Designing a minibinder against an Azospirillum ribbon-helix-helix protein

An arginine on one of the target's helices stands out at this site, where it meets nonpolar, acidic and basic side chains of the binder all at once. The target is a ribbon-helix-helix domain-containing protein from Azospirillum, possibly a single domain of it, and the binder is a helical minibinder of 73 residues. Every structure and every effect on binding described here is predicted by computation rather than measured.

Target sequence: MAGTGGGKEGPILVCRNVKVSGRRTSLRMEPYIWDSLKEICERERLTLNEICTQIDGRRGEANLTASIRVFIVSYYRTAIGNRGFAEDGPSPILRRALDDAVPLED

Starting binder: SSPAERKMEALMRELRRLMRELKSLRERRKARLEAGEEDEEIDEAVAAADRAVNAVLARMIEEGFAEFRRLQQ

In silico complex, binder last:
Amino acid sequence: MAGTGGGKEGPILVCRNVKVSGRRTSLRMEPYIWDSLKEICERERLTLNEICTQIDGRRGEANLTASIRVFIVSYYRTAIGNRGFAEDGPSPILRRALDDAVPLED
Amino acid sequence: SSPAERKMEALMRELRRLMRELKSLRERRKARLEAGEEDEEIDEAVAAADRAVNAVLARMIEEGFAEFRRLQQ
Repeated sequence: MAGTGGGKEGPILVCRNVKVSGRRTSLRMEPYIWDSLKEICERERLTLNEICTQIDGRRGEANLTASIRVFIVSYYRTAIGNRGFAEDGPSPILRRALDDAVPLED
Repeated sequence: SSPAERKMEALMRELRRLMRELKSLRERRKARLEAGEEDEEIDEAVAAADRAVNAVLARMIEEGFAEFRRLQQ
């Protein structure tokens, strides 16, 4: 980021390289998005690369960063709707979140 | 349902409403571009709707993150 920006300050983005479907890509997202992905990865016992790959495989026309935000929302909505318990392990919440994500159309 | 569940569902309803508005605006912008017309006002309306969608998403993620941690306790 070059010096002090103009009068309008954008969000602070953290850039990380990830491997998605065998390809390296660079994602720039707010820290709270990365925090949420970390928590979900720990719960689901998946790596960041694995979760991003699954999201990429289902995103259709939406870009990957937008799809990640929608996935996180869907994941939390699903987890909260299960009345505070994942029934047994992580896959049912993850699978439903991936299937039910609201698409962000361009 | 729990208070957290109700709040999340209210935010989901707002997200769906905003997504429909954004889709409508994008379709109108596309039609004008195909007619060879550029319209700065519709471009700004699309950008504002997009920011509103992103703001609701951020709110939902913030609320979900906090509740997710609570449920793990």

The first variant is E9→M, in the binder's first helix, where the glutamate forms a salt bridge with that arginine, target R77. The change is expected to reduce affinity sharply, and no reliable bound arrangement emerges. Methionine has no charge to pair with the arginine, which probably explains the loss.

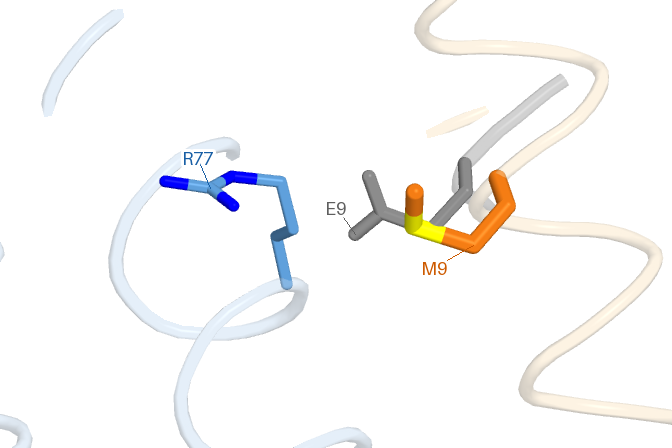
E9→M beside target R77, with the old side chain in gray, the new one in orange and target residues in blue. These views use one predicted model apiece and draw its polar contacts as dashes; some don't hold up in repeat predictions, and the text doesn't count them.

A4→L enlarges a binder alanine that only grazes target I80. A large drop in affinity is predicted, and the binder cannot be placed with confidence. Leucine may be too bulky here, though no contacts are available to show it.

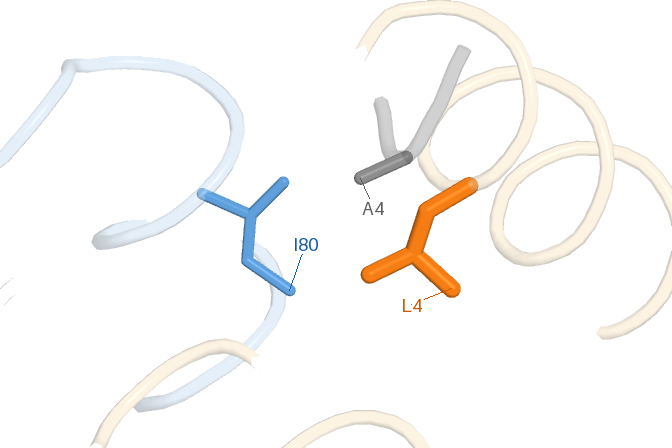
A4→L near target I80.

In the binder's second helix, E67→A shortens a glutamate that rests against target I80. This is expected to enhance affinity, and the variant replaces the starting design as the running best. Alanine keeps the I80 contact, while binder L57 loses touch with target V73. A plausible reason for the gain is that a methyl group suits the nonpolar isoleucine better than a charged side chain does.

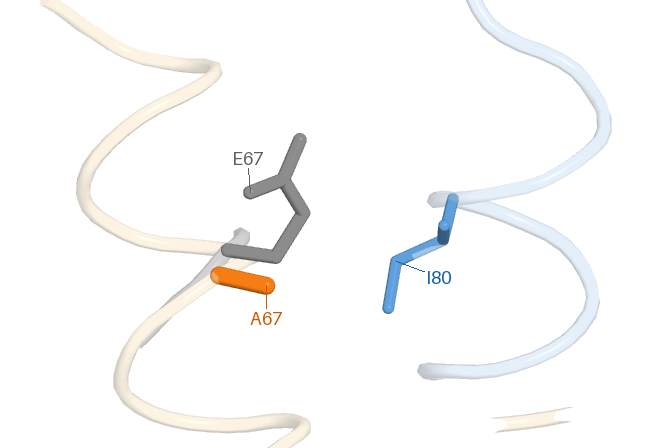
E67→A next to target I80.

M19→P replaces a first-helix methionine that lies against target L104. Predicted affinity falls far below that of the running best, with no dependable model of the complex. Proline lacks the backbone NH needed for helical hydrogen bonding, so it probably distorts the helix as well as removing a nonpolar contact.

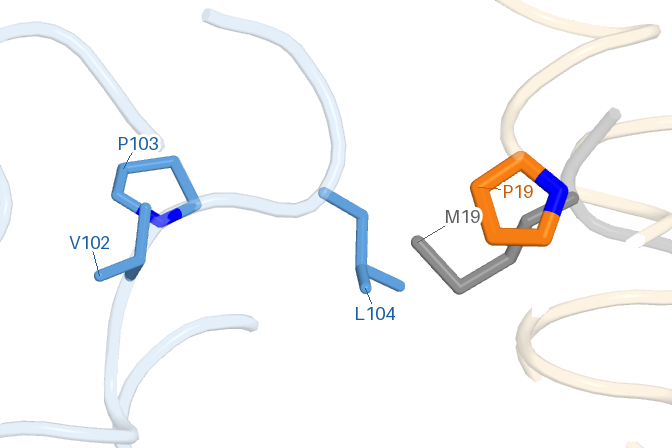
M19→P with target V102, P103 and L104.

A4→K and R16→F come together. Binder A4 brushes target I80, and binder R16 sits close to the like charge of target R77. The pair is expected to reduce affinity greatly, and the binding mode becomes uncertain. Any relief of charge repulsion seems to be outweighed. Crowding at position 4 would fit the earlier leucine result, but neither change is tested alone.

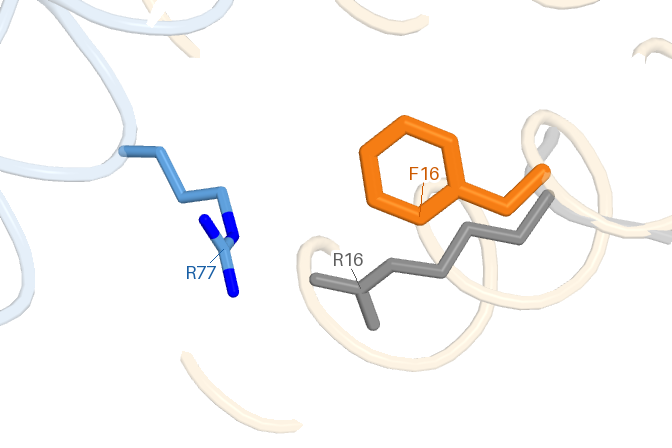
R16→F near target R77, with the variant overlaid on the earlier design's pose.

E62→I and A66→K alter second-helix residues that have no lasting contact with the target. Affinity is expected to rise, and both changes join the running best. Binder I62 now lies against target Y32, K66 stays free of the target, and binder R69 gains a contact with target E39. Added nonpolar packing on the tyrosine ring is a likely contributor, although the lysine may also play a part.

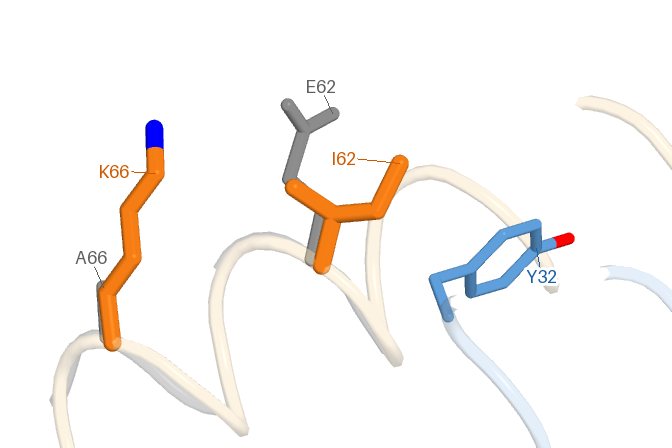
E62→I and A66→K, shown with target Y32.

The next variant combines E5→Q, K7→R and V56→Q. Binder E5 touches target I80 and G81, whereas K7 and V56 have no steady partner on the target. The set is expected to enhance affinity and is carried forward. Q5 touches G81 alone, binder L57 gains target V70, and binder R69 stops packing against target E39. These mixed shifts do not clearly explain the gain or single out one change.

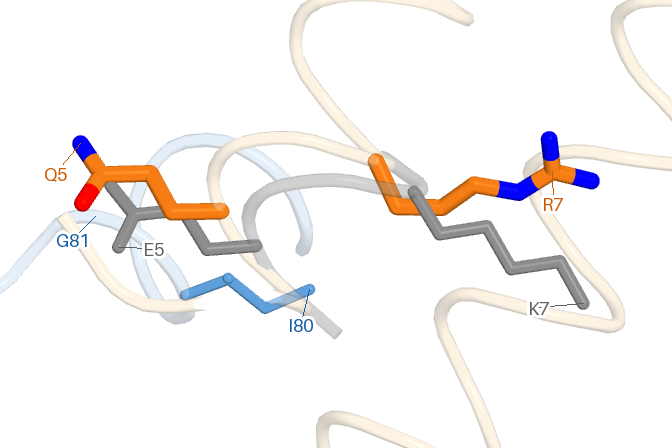
E5→Q and K7→R, shown with target I80 and G81.

E9→S is paired with R26→K. Binder E9 bridges to target R77, while binder R26 hydrogen-bonds to the backbone of target E105 and leans on D106. The prediction is for weaker binding than in the running best. Neither new side chain holds a target contact, and fresh contacts from binder Q5 to target I80 and binder L71 to target F85 apparently fail to make up for the lost polar interactions.

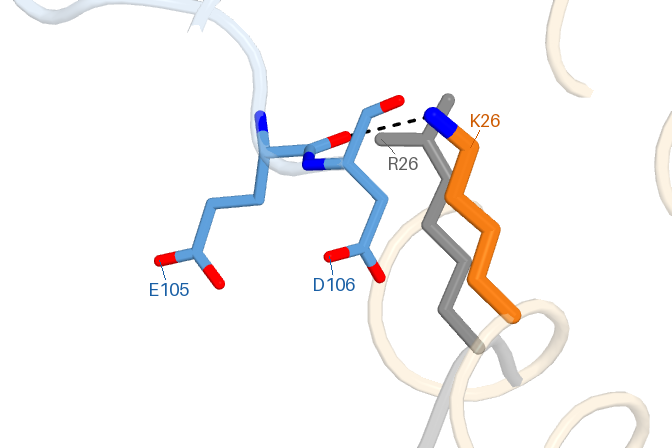
R26→K beside target E105 and D106.

L57→I, I61→M and F65→Y change the contact face of the second helix. On the target, L57 touches R69 and V70, I61 sits among Y32, R69, I72 and V73, and F65 meets D35, S36, E39 and Y76. Together the changes are expected to reduce affinity severely, and the binder has no well-defined placement. The surface may fit too closely to accept different branching or an extra hydroxyl, but the individual effects cannot be separated.

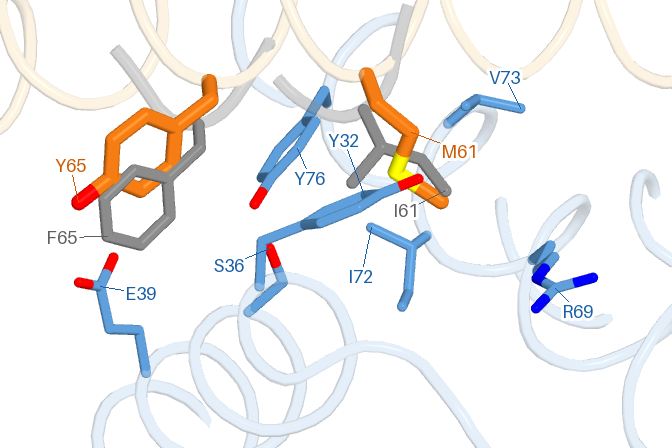
I61→M and F65→Y among target Y32, S36, E39, R69, I72, V73 and Y76.

E9→I with R26→A puts nonpolar side chains where the binder engages target R77 and the loop residues E105 and D106. Much weaker binding is predicted. Neither replacement stays in contact with the target, probably because neither side chain can supply a charge or a hydrogen bond.

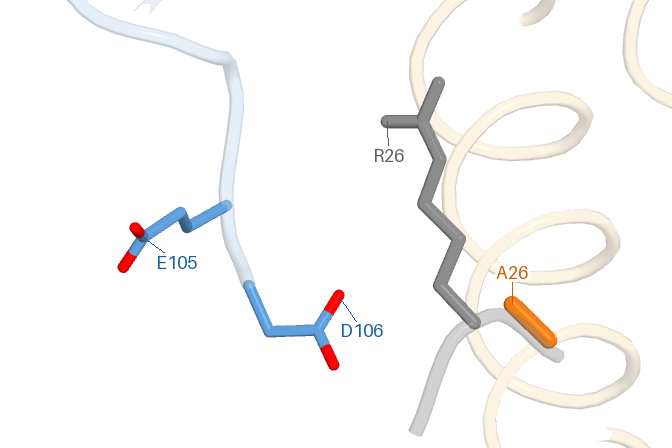
R26→A beside target E105 and D106.

I61→V and F65→V shrink the binder residues that meet target Y32, R69, I72 and V73, and target D35, S36, E39 and Y76, respectively. Expected affinity drops steeply. V61 keeps only Y32 and I72, and V65 only Y76. Binder F68 also loses target Y75, while Q5 gains target I80. The valines appear too small to cover this patch.

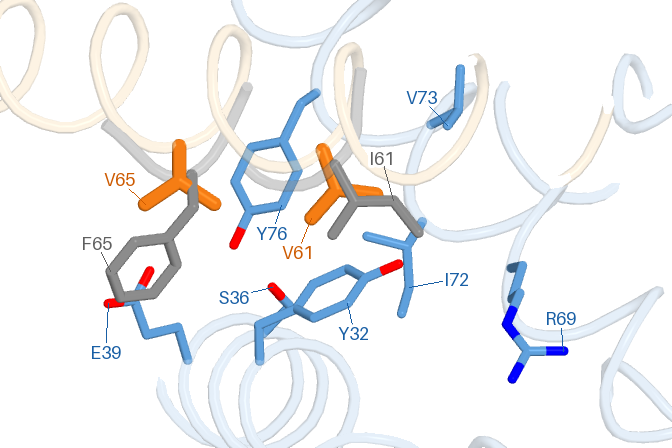
I61→V and F65→V among target Y32, S36, E39, R69, I72, V73 and Y76.

Near the binder's C-terminus, L71→F replaces a leucine resting on target I80. The change is expected to reduce affinity. Phenylalanine still reaches I80, but binder L57 loses target V70 and binder F68 loses target A79, suggesting that the larger ring disturbs how the helix is seated.

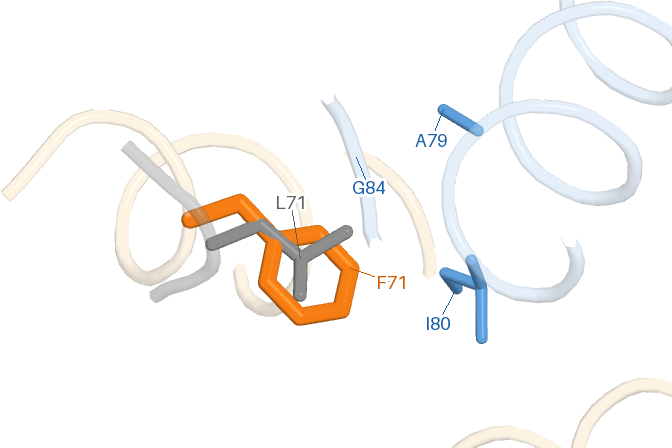
L71→F with target A79, I80 and G84.

R26→N changes only the binder arginine that contacts target E105 and D106. Predicted affinity is essentially unchanged, and the running best keeps its arginine. Asparagine makes no steady target contact, and binder L57 loses target V70. The arginine's loop contacts therefore look dispensable, which makes E9 the likelier source of the losses when both positions change together.

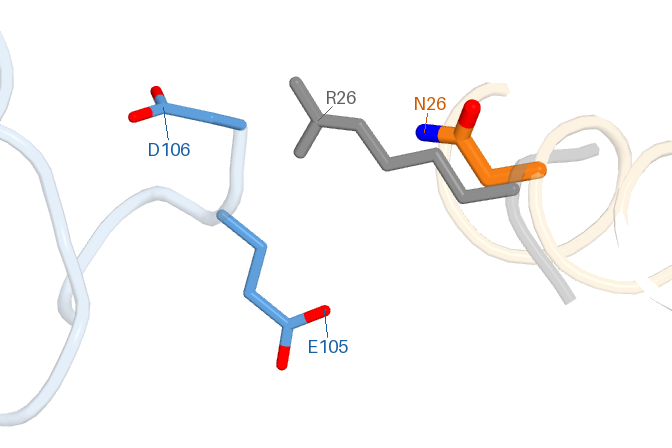
R26→N beside target E105 and D106.

K23→H, R26→H and G64→L are introduced together. Binder K23 has no stable target partner, R26 contacts target E105 and D106, and G64 just skims target Y76. This variant is expected to reduce affinity drastically, and it yields no trustworthy complex. Leucine may collide with the target helix where glycine allows a close approach, although the histidines cannot be ruled out.

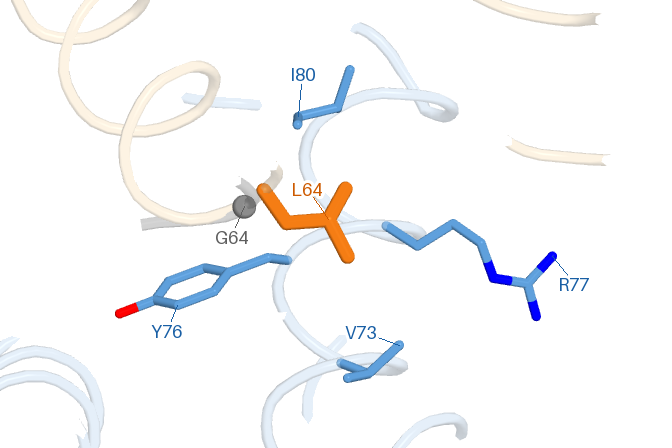
G64→L facing target V73, Y76, R77 and I80.

K23→M alone replaces that same binder lysine, which does not steadily engage the target. It is expected to leave affinity about where it was and is not kept. Methionine finds no lasting contact either, consistent with a position that contributes little to the interface.

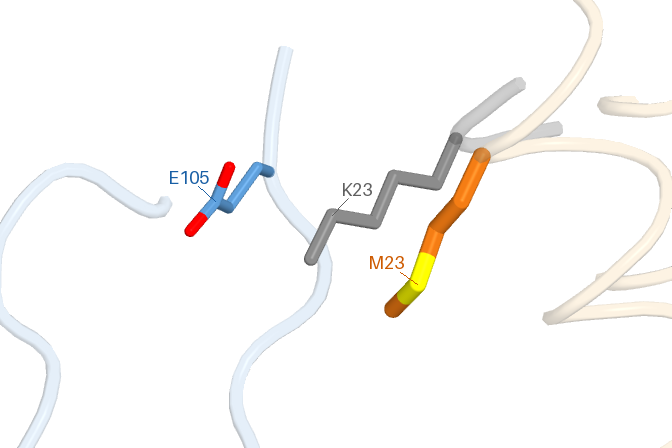
K23→M, shown with target E105.

E9→W puts a large aromatic side chain in place of the glutamate paired with target R77. A major loss of affinity is predicted. Tryptophan makes no steady target contact, and binder L57 loses target V70, though Q5 now touches target I80 and hydrogen-bonds to its backbone. As with the other replacements of E9, the missing salt bridge is the simplest explanation.

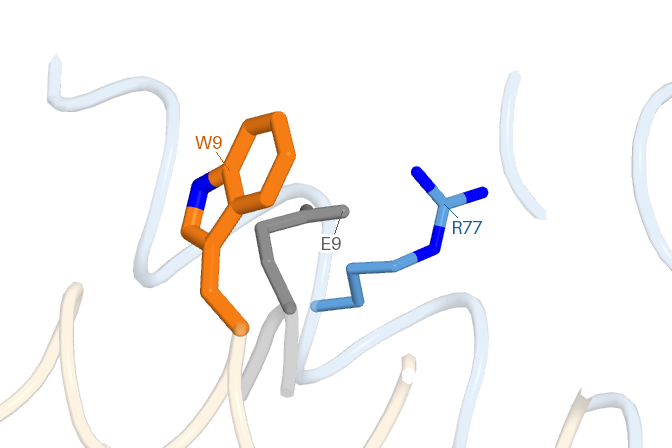
E9→W beside target R77.

The best design overall carries E5→Q, K7→R, V56→Q, E62→I, A66→K and E67→A. It is expected to bind much more strongly than the starting design, and its interface is modelled with confidence.

Final binder: SSPAQRRMEALMRELRRLMRELKSLRERRKARLEAGEEDEEIDEAVAAADRAVNAQLARMIIEGFKAFRRLQQ

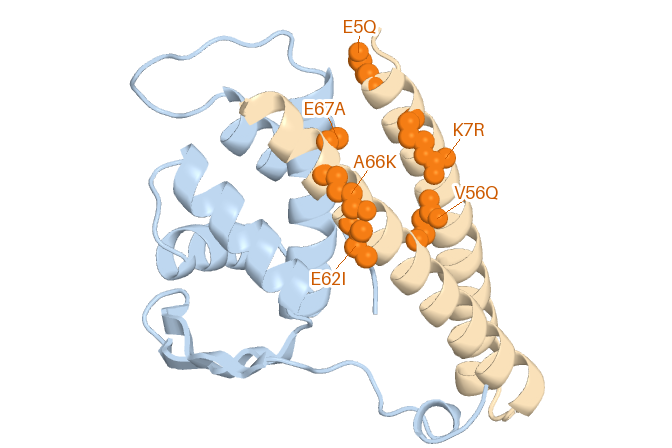
The whole final complex, with the target in pale blue, the binder in pale orange and side chains that differ from the start as orange spheres.

The predictions favor a binder that offers target R77 a glutamate at position 9, with M8 and M12 lying against the same arginine. Along the second helix they favor closely fitted nonpolar side chains: isoleucine at 61 among target Y32, I72 and V73, and phenylalanine at 65 against Y76, although these positions are only ever changed together. Binder F68, which is never varied, extends that surface toward target Y75 and A79, and binder R69 forms a salt bridge with target E39 in the final model. Beside target I80, alanine is preferred to glutamate at 67 and leucine to phenylalanine at 71. An isoleucine at 62, reaching target Y32, probably helps too.

Binder positions 23 and 26 appear more tolerant, accepting methionine and asparagine respectively. The predictions disfavor removing the charge at 9, putting proline into the helix at 19, and shrinking or reshaping the group around 61 and 65. They also argue against larger side chains at 4 and, less certainly, at 64.